Changing a nanobody against a Mesorhizobium OB domain protein

The target was a transport-associated OB type 2 domain-containing protein from an unclassified Mesorhizobium.

Target sequence, possibly a single domain: MISAGAIVTVIGVPEDLKDDLPGDEMRTKELFLGCVGRKFEVVSVTNNSGTHLLELEVGEVFGEPAYMHSIWIEERYVSAVNPPAHEA

Starting nanobody, numbered sequentially like the target: EVQLVESGGGLVQPGGSLTLSCAASGFTVSNYTMAWYRQAPGKKRELVAGINVGGGTTYMDSVKGRFTISRDNAKNSVYLQMNSLRAEDTAVYYCAAEVFVRGGYAIYWGQGTLVTVSS

Backbone model:
């Protein structure tokens, strides 16, 4: 239901989220958790075997330009921000 | 501190060749899927080539037979050999490190290097 260009708030992360390597070199769990409560524009939506993944640019979580880090997160972990003011 | 630094971009004539390099620091490239993406003006970034942890490679259809991704673990670097270049290959090329998690994934990008294929 959420489309590219929508603004979303990240409201959760996968329950068993972990980095894919010992030592947490990339800090991927920290990156995902740092998104919680933040708003992002949806860059794209991908259907992966019936699961919709939302592409978000999230570099600001680590204090970098947004484009420097991207995540793909399931639609169920975001909430759409209210429609533009002209609808309200 | 995770960094990906691309180099080797430039202006080249159609039919020419370039080698792009990606020097990684703050992580070991052989532990991750590494990839090259490109973005032409007005278009989304698209996967060009990838190399997984086991050394398996993938390529977008339009570059198969012309581009080769490789990895040098001793130099902690990834390369893209680009041959038989065409105008349609003009784009900013980004090195990427891909991390797969349950329910999604993350990509860590370099700043990009511009490739222009023109007379």
């Amino acid at each position: 239901m959420i489309s590219a260009g929508a603004i979303v708030t990240v409201i959760g992360v996968p329950e068993d989220l972990k980095d894919d390597l010992p030592g947490d070199e990339m800090r991927t769990k920290e990156l995902f958790l740092g998104c919680v409560g933040r708003k992002f524009e949806v860059v794209s939506v991908t259907n992966n075997s019936g699961t919709h993944l939302l592409e978000l640019e999230v570099g600001e979580v680590f204090g970098e330009p947004a484009y420097m880090h991207s995540i793909w997160i399931e639609e169920r972990y975001v909430s759409a921000v209210n429609p533009p003011a002209h609808e309200a | 501190e995770v960094q990906l630094v691309e180099s080797g971009g430039g202006l080249v004539q159609p039919g020419g060749s370039l080698t792009l390099s990606c020097a990684a620091s703050g992580f070991t490239v052989s532990n991750y899927t590494m990839a090259w993406y490109r973005q032409a003006p007005g278009k989304k970034r698209e996967l060009v080539a990838g190399i997984n942890v086991g050394g398996g490679t993938t390529y977008m259809d339009s570059v198969k037979g012309r581009f080769t991704i490789s990895r040098d673990n001793a130099k902690n670097s990834v390369y893209l050999q680009m041959n038989s270049l065409r105008a349609e290959d003009t784009a900013v090329y980004y090195c990427a490190a891909e991390v797969f998690v349950r329910g999604g994934y993350a990509i860590y990008w370099g700043q990009g290097t511009l490739v222009t294929v023109s007379s």

All structures and effects on binding described here came from computational prediction, not from laboratory measurement.

The first trial was N31D+A106V+Y108F. The binder's Asn31 had rested on target Leu21, and Ala106 made little contact. Tyr108, in CDR3, lay against target Met26, Leu31 and His69 and hydrogen-bonded to the target's Thr28 and Met26 backbone. On this prediction, the changes would make binding much weaker. Phe108 kept the packing without the hydrogen bonds, Val106 met target Phe32 and Ile71, and Asp31 sat near target Glu25, where charge repulsion may have contributed.

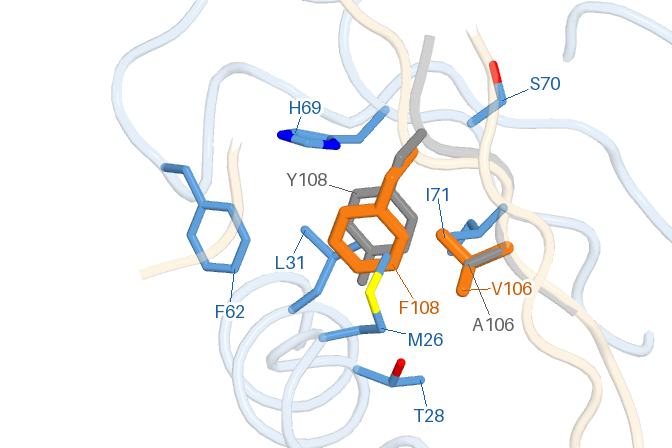
Y108F+A106V, with old side chains gray, new ones orange, and target residues including Met26, His69 and Ile71 blue. The close-ups each come from a single predicted structure, whose polar contacts are dashed; only those that persist from model to model count as bonds in the text.

In Y32K+G103F+Y105A, Tyr32 of CDR1 had touched target Leu21, Glu25 and Met26, Gly103 only skimmed the surface, and Tyr105 lay on target Trp72. The result was predicted to be a better binder and became the parent sequence. Lys32 formed a salt bridge with Glu25, Phe103 reached target Thr51 and Glu74, and Ala105 retained both packing and a backbone hydrogen bond with Trp72. The added charge pair and aromatic surface plausibly helped.

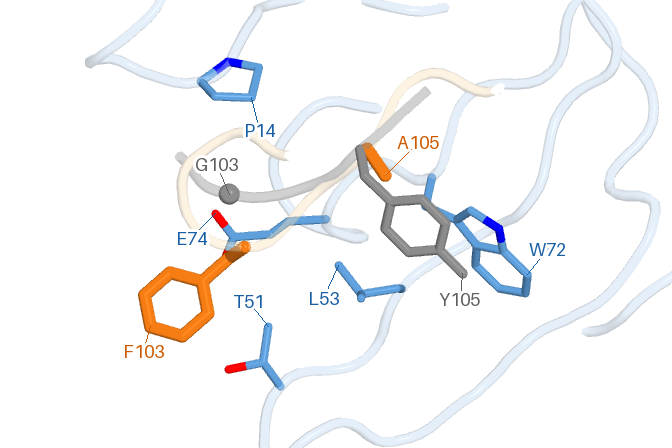
G103F+Y105A beside target Thr51, Trp72 and Glu74.

V101L+F103N+G104M+I107Q altered CDR3, where Val101 touched target Pro14 and Leu17, Phe103 covered Thr51 and Glu74, Gly104 grazed Trp72, and Ile107 bonded to the Ser70 backbone. When these changes entered the parent sequence, predicted binding declined sharply. The variant could not be placed reliably, so its contacts offered no explanation.

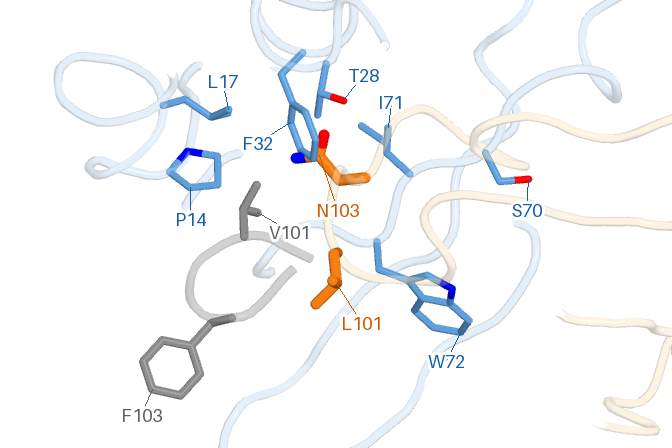
V101L+F103N, laid onto the parent's pose, near target Pro14, Leu17 and Trp72.

V29L+V101I+I107D changed the same Val101 and Ile107, plus Val29, which had no stable contact. Under this variant, the modelled interaction was strongly disfavoured. Ile101 added target Phe32 and Asp107 hydrogen-bonded to target Trp72, but the new carboxylate lay near target Glu55 and was probably repelled.

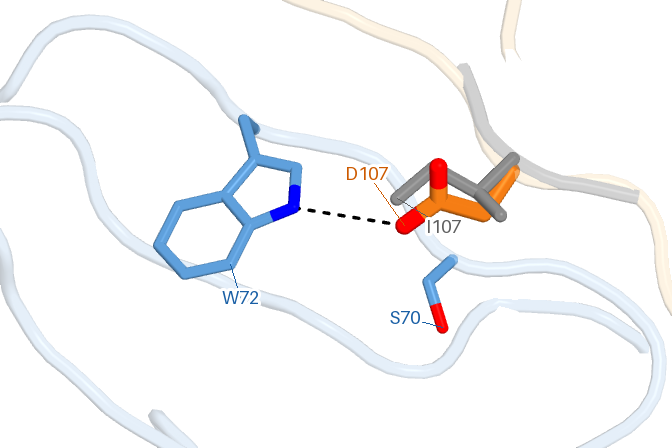
I107D beside target Ser70 and Trp72.

Before F27S+N31R+G104S, Phe27 lay against target Glu25 and Met26, while Asn31 and Gly104 made only glancing contact. The variant was expected to bind far less strongly. The nanobody shifted, Ser27 disengaged, Ser104 met target Phe32, and the Lys32 salt bridge broke. Removing the ring may have loosened CDR1.

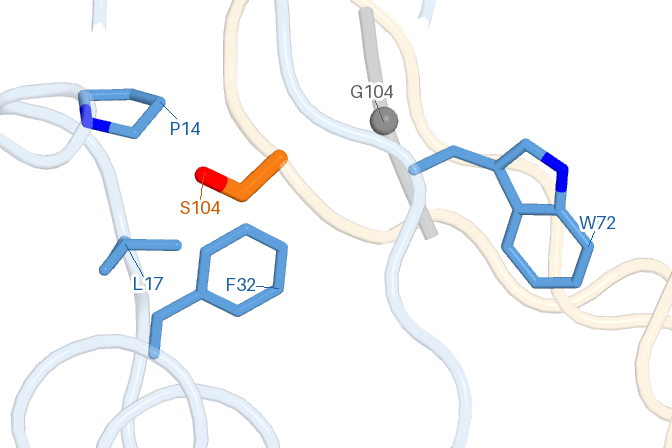
G104S among target Pro14, Leu17, Phe32 and Trp72.

Next came E98L+R102G+A105Y+I107Q. Glu98 had no lasting contact, Arg102 engaged target Asp16, and Ala105 and Ile107 paired with the target backbone at Trp72 and Ser70. By prediction, these changes would weaken binding. Tyr105 and Gln107 each added a hydrogen bond to Trp72, which perhaps failed to compensate for Gly102 nearly letting go of Asp16.

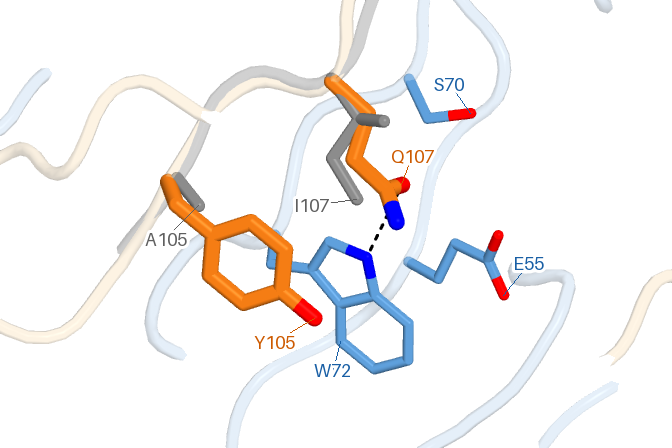
A105Y+I107Q near target Glu55, Ser70 and Trp72.

F27Y+N31L+Y108H replaced two rings touching target Met26, along with Asn31 at the edge of target Glu25. Against the parent sequence, it was predicted to give a much poorer binder. Tyr27 packed as before and Leu31 found no steady partner. His108 hydrogen-bonded to target His69 but lost the target's Leu31 and Thr28; a polar ring may suit this partly hydrophobic patch poorly.

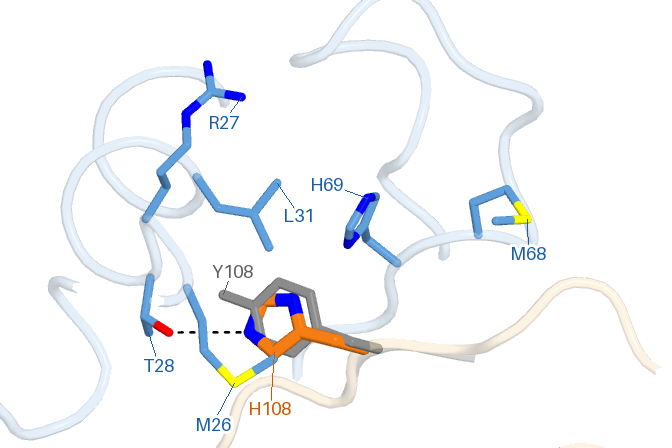
Y108H among target Met26, Thr28, Leu31 and His69.

K32Y+R102T+Y108L exchanged the lysine paired with target Glu25, the arginine on Asp16, and the tyrosine spanning Met26, Leu31 and His69. With these changes, computed binding improved, and the variant became the parent sequence. Tyr32 hydrogen-bonded to target Asp24 and the Glu25 backbone, and Thr102 held Asp16 through both backbone and side chain. These bonds may explain the gain. Leu108 simply rested on Met26, so the old tyrosine's hydrogen bonds appeared dispensable.

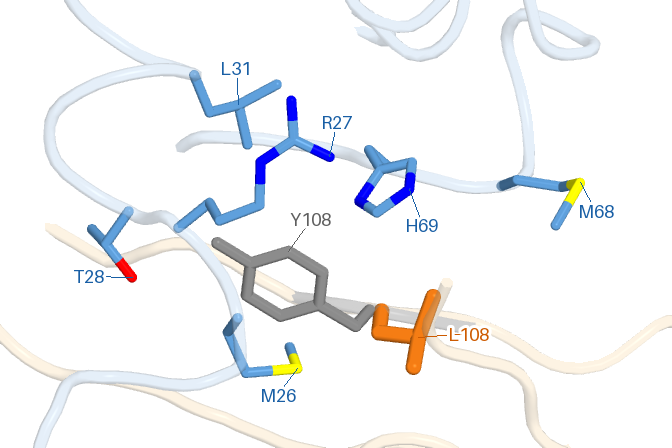
Y108L beside target Met26, Leu31 and His69.

F27L+A97Y+V99L+L108I changed four residues that all touched target Met26. The predicted interaction was heavily disfavoured. No dependable pose emerged, so crowding by the much larger Tyr97 remained only a guess.

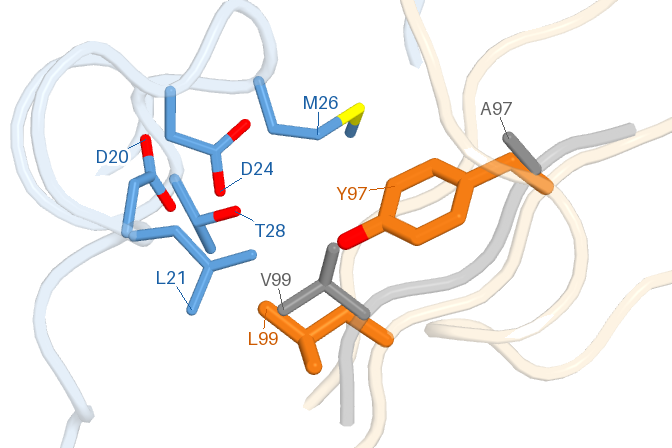
A97Y+V99L near target Asp24, Met26 and Thr28.

In Y32W+F103L+L108I, Tyr32 had bonded to target Asp24 and Glu25, Phe103 lay on Thr51 and Glu74, and Leu108 on Met26. As modelled, the variant bound much less strongly. Trp32 packed against target Pro22, Glu25 and Met26 without hydrogen bonds, Leu103 lost Thr51, and Ile108 added target His69. The lost interactions likely outweighed the new ones.

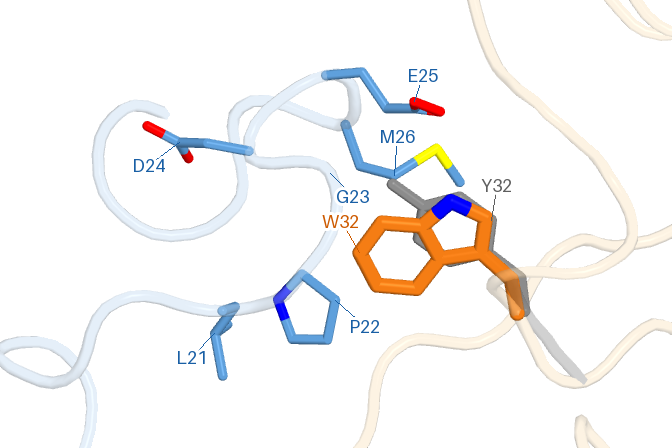
Y32W beside target Pro22, Asp24, Glu25 and Met26.

T28L+A105I+I107K involved the binder's Thr28, which bonded to target Glu25, and the residues paired with target Trp72 and Ser70. On this prediction, binding would be weaker. The backbone bonds survived and Lys107 leaned on Trp72, but Leu28 lacked the hydroxyl bond to Glu25. With other CDR1 contacts gained, the cause was unclear.

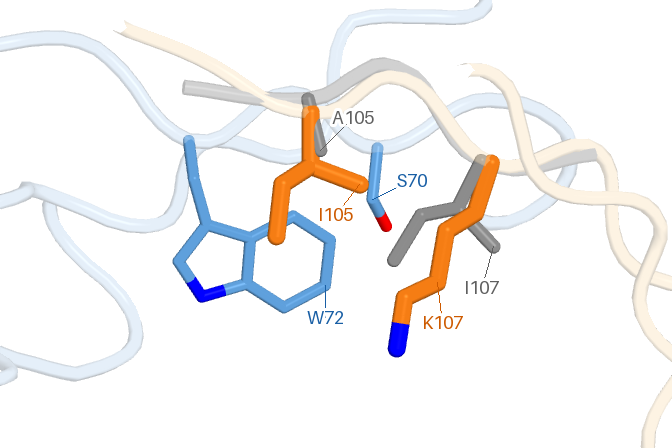
A105I+I107K alongside target Ser70 and Trp72.

F27Y+T28M+N31Y+F103L replaced three CDR1 residues around target Glu25 and the ring on target Thr51 and Glu74. It was predicted to leave a far poorer binder than the parent sequence. Leu103 kept its partners, but the pose moved and Tyr27 and Met28 came away, suggesting that the bulkier CDR1 fitted badly.

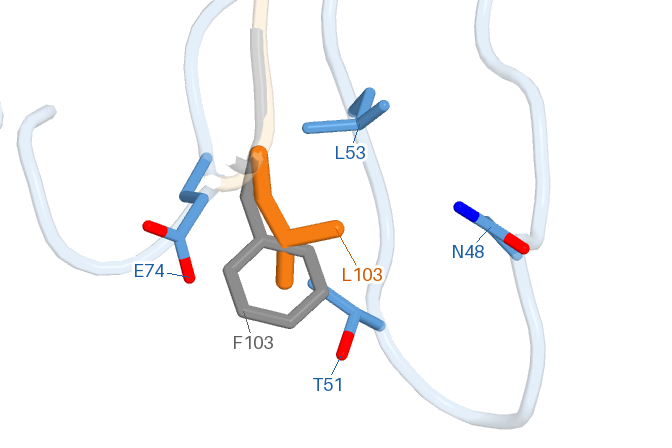
F103L near target Thr51, Leu53 and Glu74.

In F27G+Y32N+F103L+A105R, Phe27 and Tyr32 had engaged target Glu25 and Met26, Phe103 touched Thr51 and Glu74, and Ala105 lay on Trp72. When these changes were introduced, modelled binding declined. Leu103 and Arg105 preserved their contacts, while Gly27 and Asn32 scarcely reached the target. Losing both CDR1 rings probably cost more than gains elsewhere, including a salt bridge from Glu1 to target Arg27, could repay.

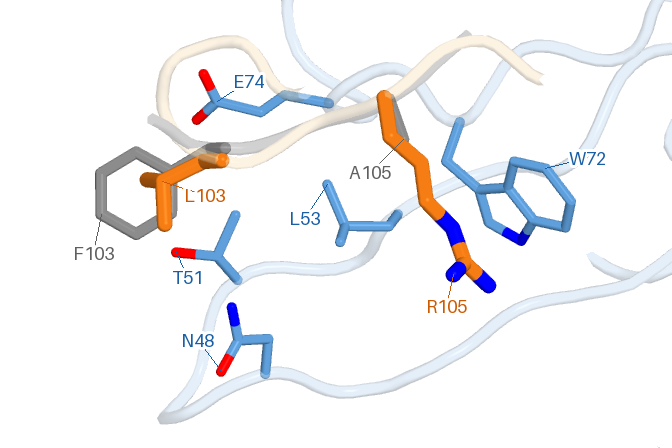
F103L+A105R beside target Thr51, Trp72 and Glu74.

Y32W+G104S+L108Y altered the tyrosine bonded to target Asp24 and Glu25, the glycine brushing Leu53 and Trp72, and the leucine on Met26. Interaction was computed to be strongly disfavoured. Tyr108 regained its original contacts, and Trp32 bonded to Glu25 but not Asp24. Ser104 met target Phe32 while Thr102 lost its backbone bond to target Asp16, hinting at a distorted CDR3.

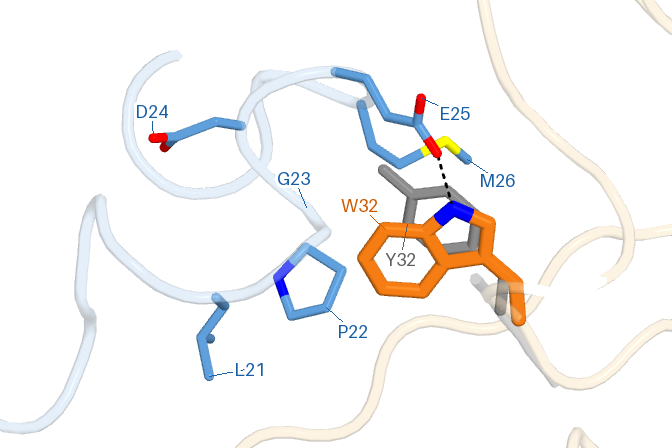
Y32W against the target stretch from Leu21 to Met26.

Before G26S+Y32F+A105V, Gly26 grazed target Glu25, Tyr32 bonded to Asp24 and Glu25, and Ala105 paired with Trp72. The variant was expected to bind much less strongly. Ser26 and Val105 behaved like their predecessors, but Phe32 made no hydrogen bonds and Leu108 slipped from target Met26 to His69. The missing hydroxyl at position 32 was a likely contributor.

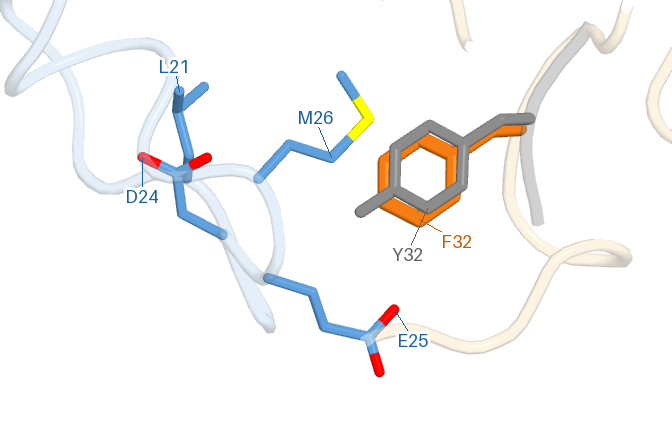
Y32F near target Asp24, Glu25 and Met26.

In G56I+E98I+V101L+I107Y, Gly56 and Glu98 had no stable contacts, Val101 now only brushed target Pro14, Asp16 and Leu17, and Ile107 bonded to the Ser70 backbone. The prediction was for stronger binding, and this became the parent sequence. Leu101 settled against those three residues and target Phe32, while Tyr107 kept the backbone bond and lay on target Trp72. Fuller packing was the likely benefit, although Ile56 and Ile98, still without steady contact, could have acted indirectly.

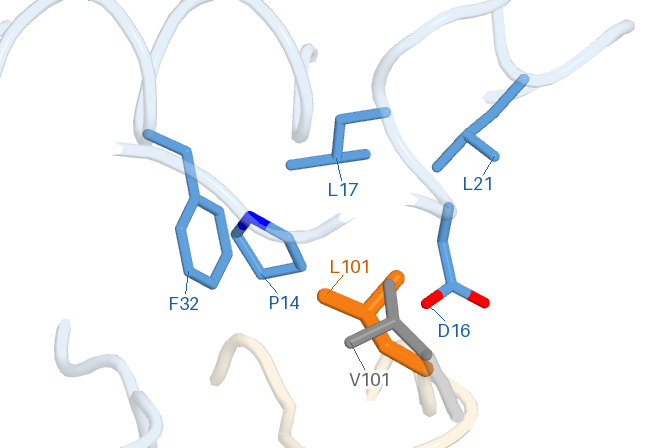
V101L among target Pro14, Asp16, Leu17 and Phe32.

T28F+N31V+L108F changed the binder's Thr28, backbone-bonded to target Glu25, the nearby Asn31, and Leu108 on target Met26 and His69. It was predicted to yield a much poorer binder. Phe108 added target Leu31, but Phe28 lost the backbone bond, and Tyr32 traded its bonds to target Asp24 and the Glu25 backbone for one to the Glu25 side chain. Disturbing that network may have been costly.

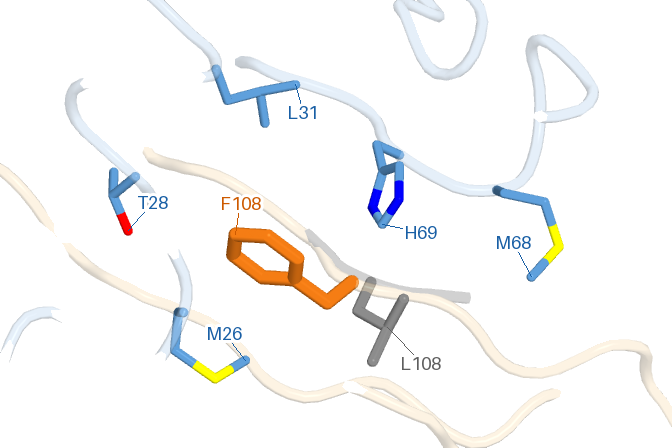
L108F beside target Met26, Leu31 and His69.

In V99L+G104H+Y107H, Val99 had touched the target's Met26 and Thr28, Gly104 made little contact, and Tyr107 lay on target Trp72. With these changes, predicted binding fell steeply. His104 made extensive contacts, including hydrogen bonds to target Asp16 and Glu74. However, Leu101 lost target Pro14 and Phe32, Leu99 lost Met26, and His107 left Trp72. His104 may have displaced more useful packing.

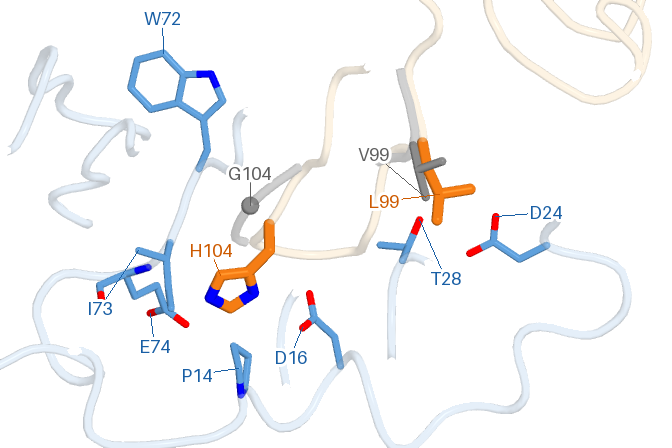
V99L+G104H near target Pro14, Asp16, Thr28 and Glu74.

The best design overall came from the sixteenth trial. It carried G56I+E98I+V101L+R102T+G103F+Y105A+I107Y+Y108L and was predicted to bind far better than the start, with a confidently modelled interface.

Final sequence: EVQLVESGGGLVQPGGSLTLSCAASGFTVSNYTMAWYRQAPGKKRELVAGINVGGITTYMDSVKGRFTISRDNAKNSVYLQMNSLRAEDTAVYYCAAIVFLTFGAAYLWGQGTLVTVSS

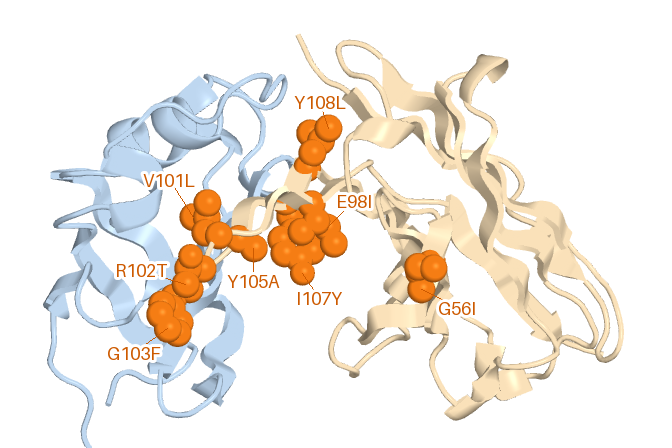
The final complex, with the target pale blue, the binder pale orange, and side chains differing from the start as orange spheres.

The predictions favoured a binder whose backbone at positions 105, 107 and 109 paired with target Trp72, Ser70 and Met68, with a small alanine at 105 and a tyrosine at 107 against Trp72. They also favoured leucine at 101 among target Pro14, Leu17 and Phe32, threonine at 102 bonding to Asp16, and phenylalanine at 103 over Thr51 and Glu74. Target Met26 was best surrounded by the binder's aliphatic Ala97, Val99 and Leu108, and the acidic Asp24 and Glu25 by a CDR1 with Phe27, Thr28 and a polar partner at 32, either tyrosine or lysine.

Because changes always came in groups, no single one was proven responsible. Still, the predictions argued against placing acidic side chains near target Glu25 or Glu55, replacing the binder's Phe27, Asn31 or Gly104, and gaining contacts at the expense of the CDR1 hydrogen bonds.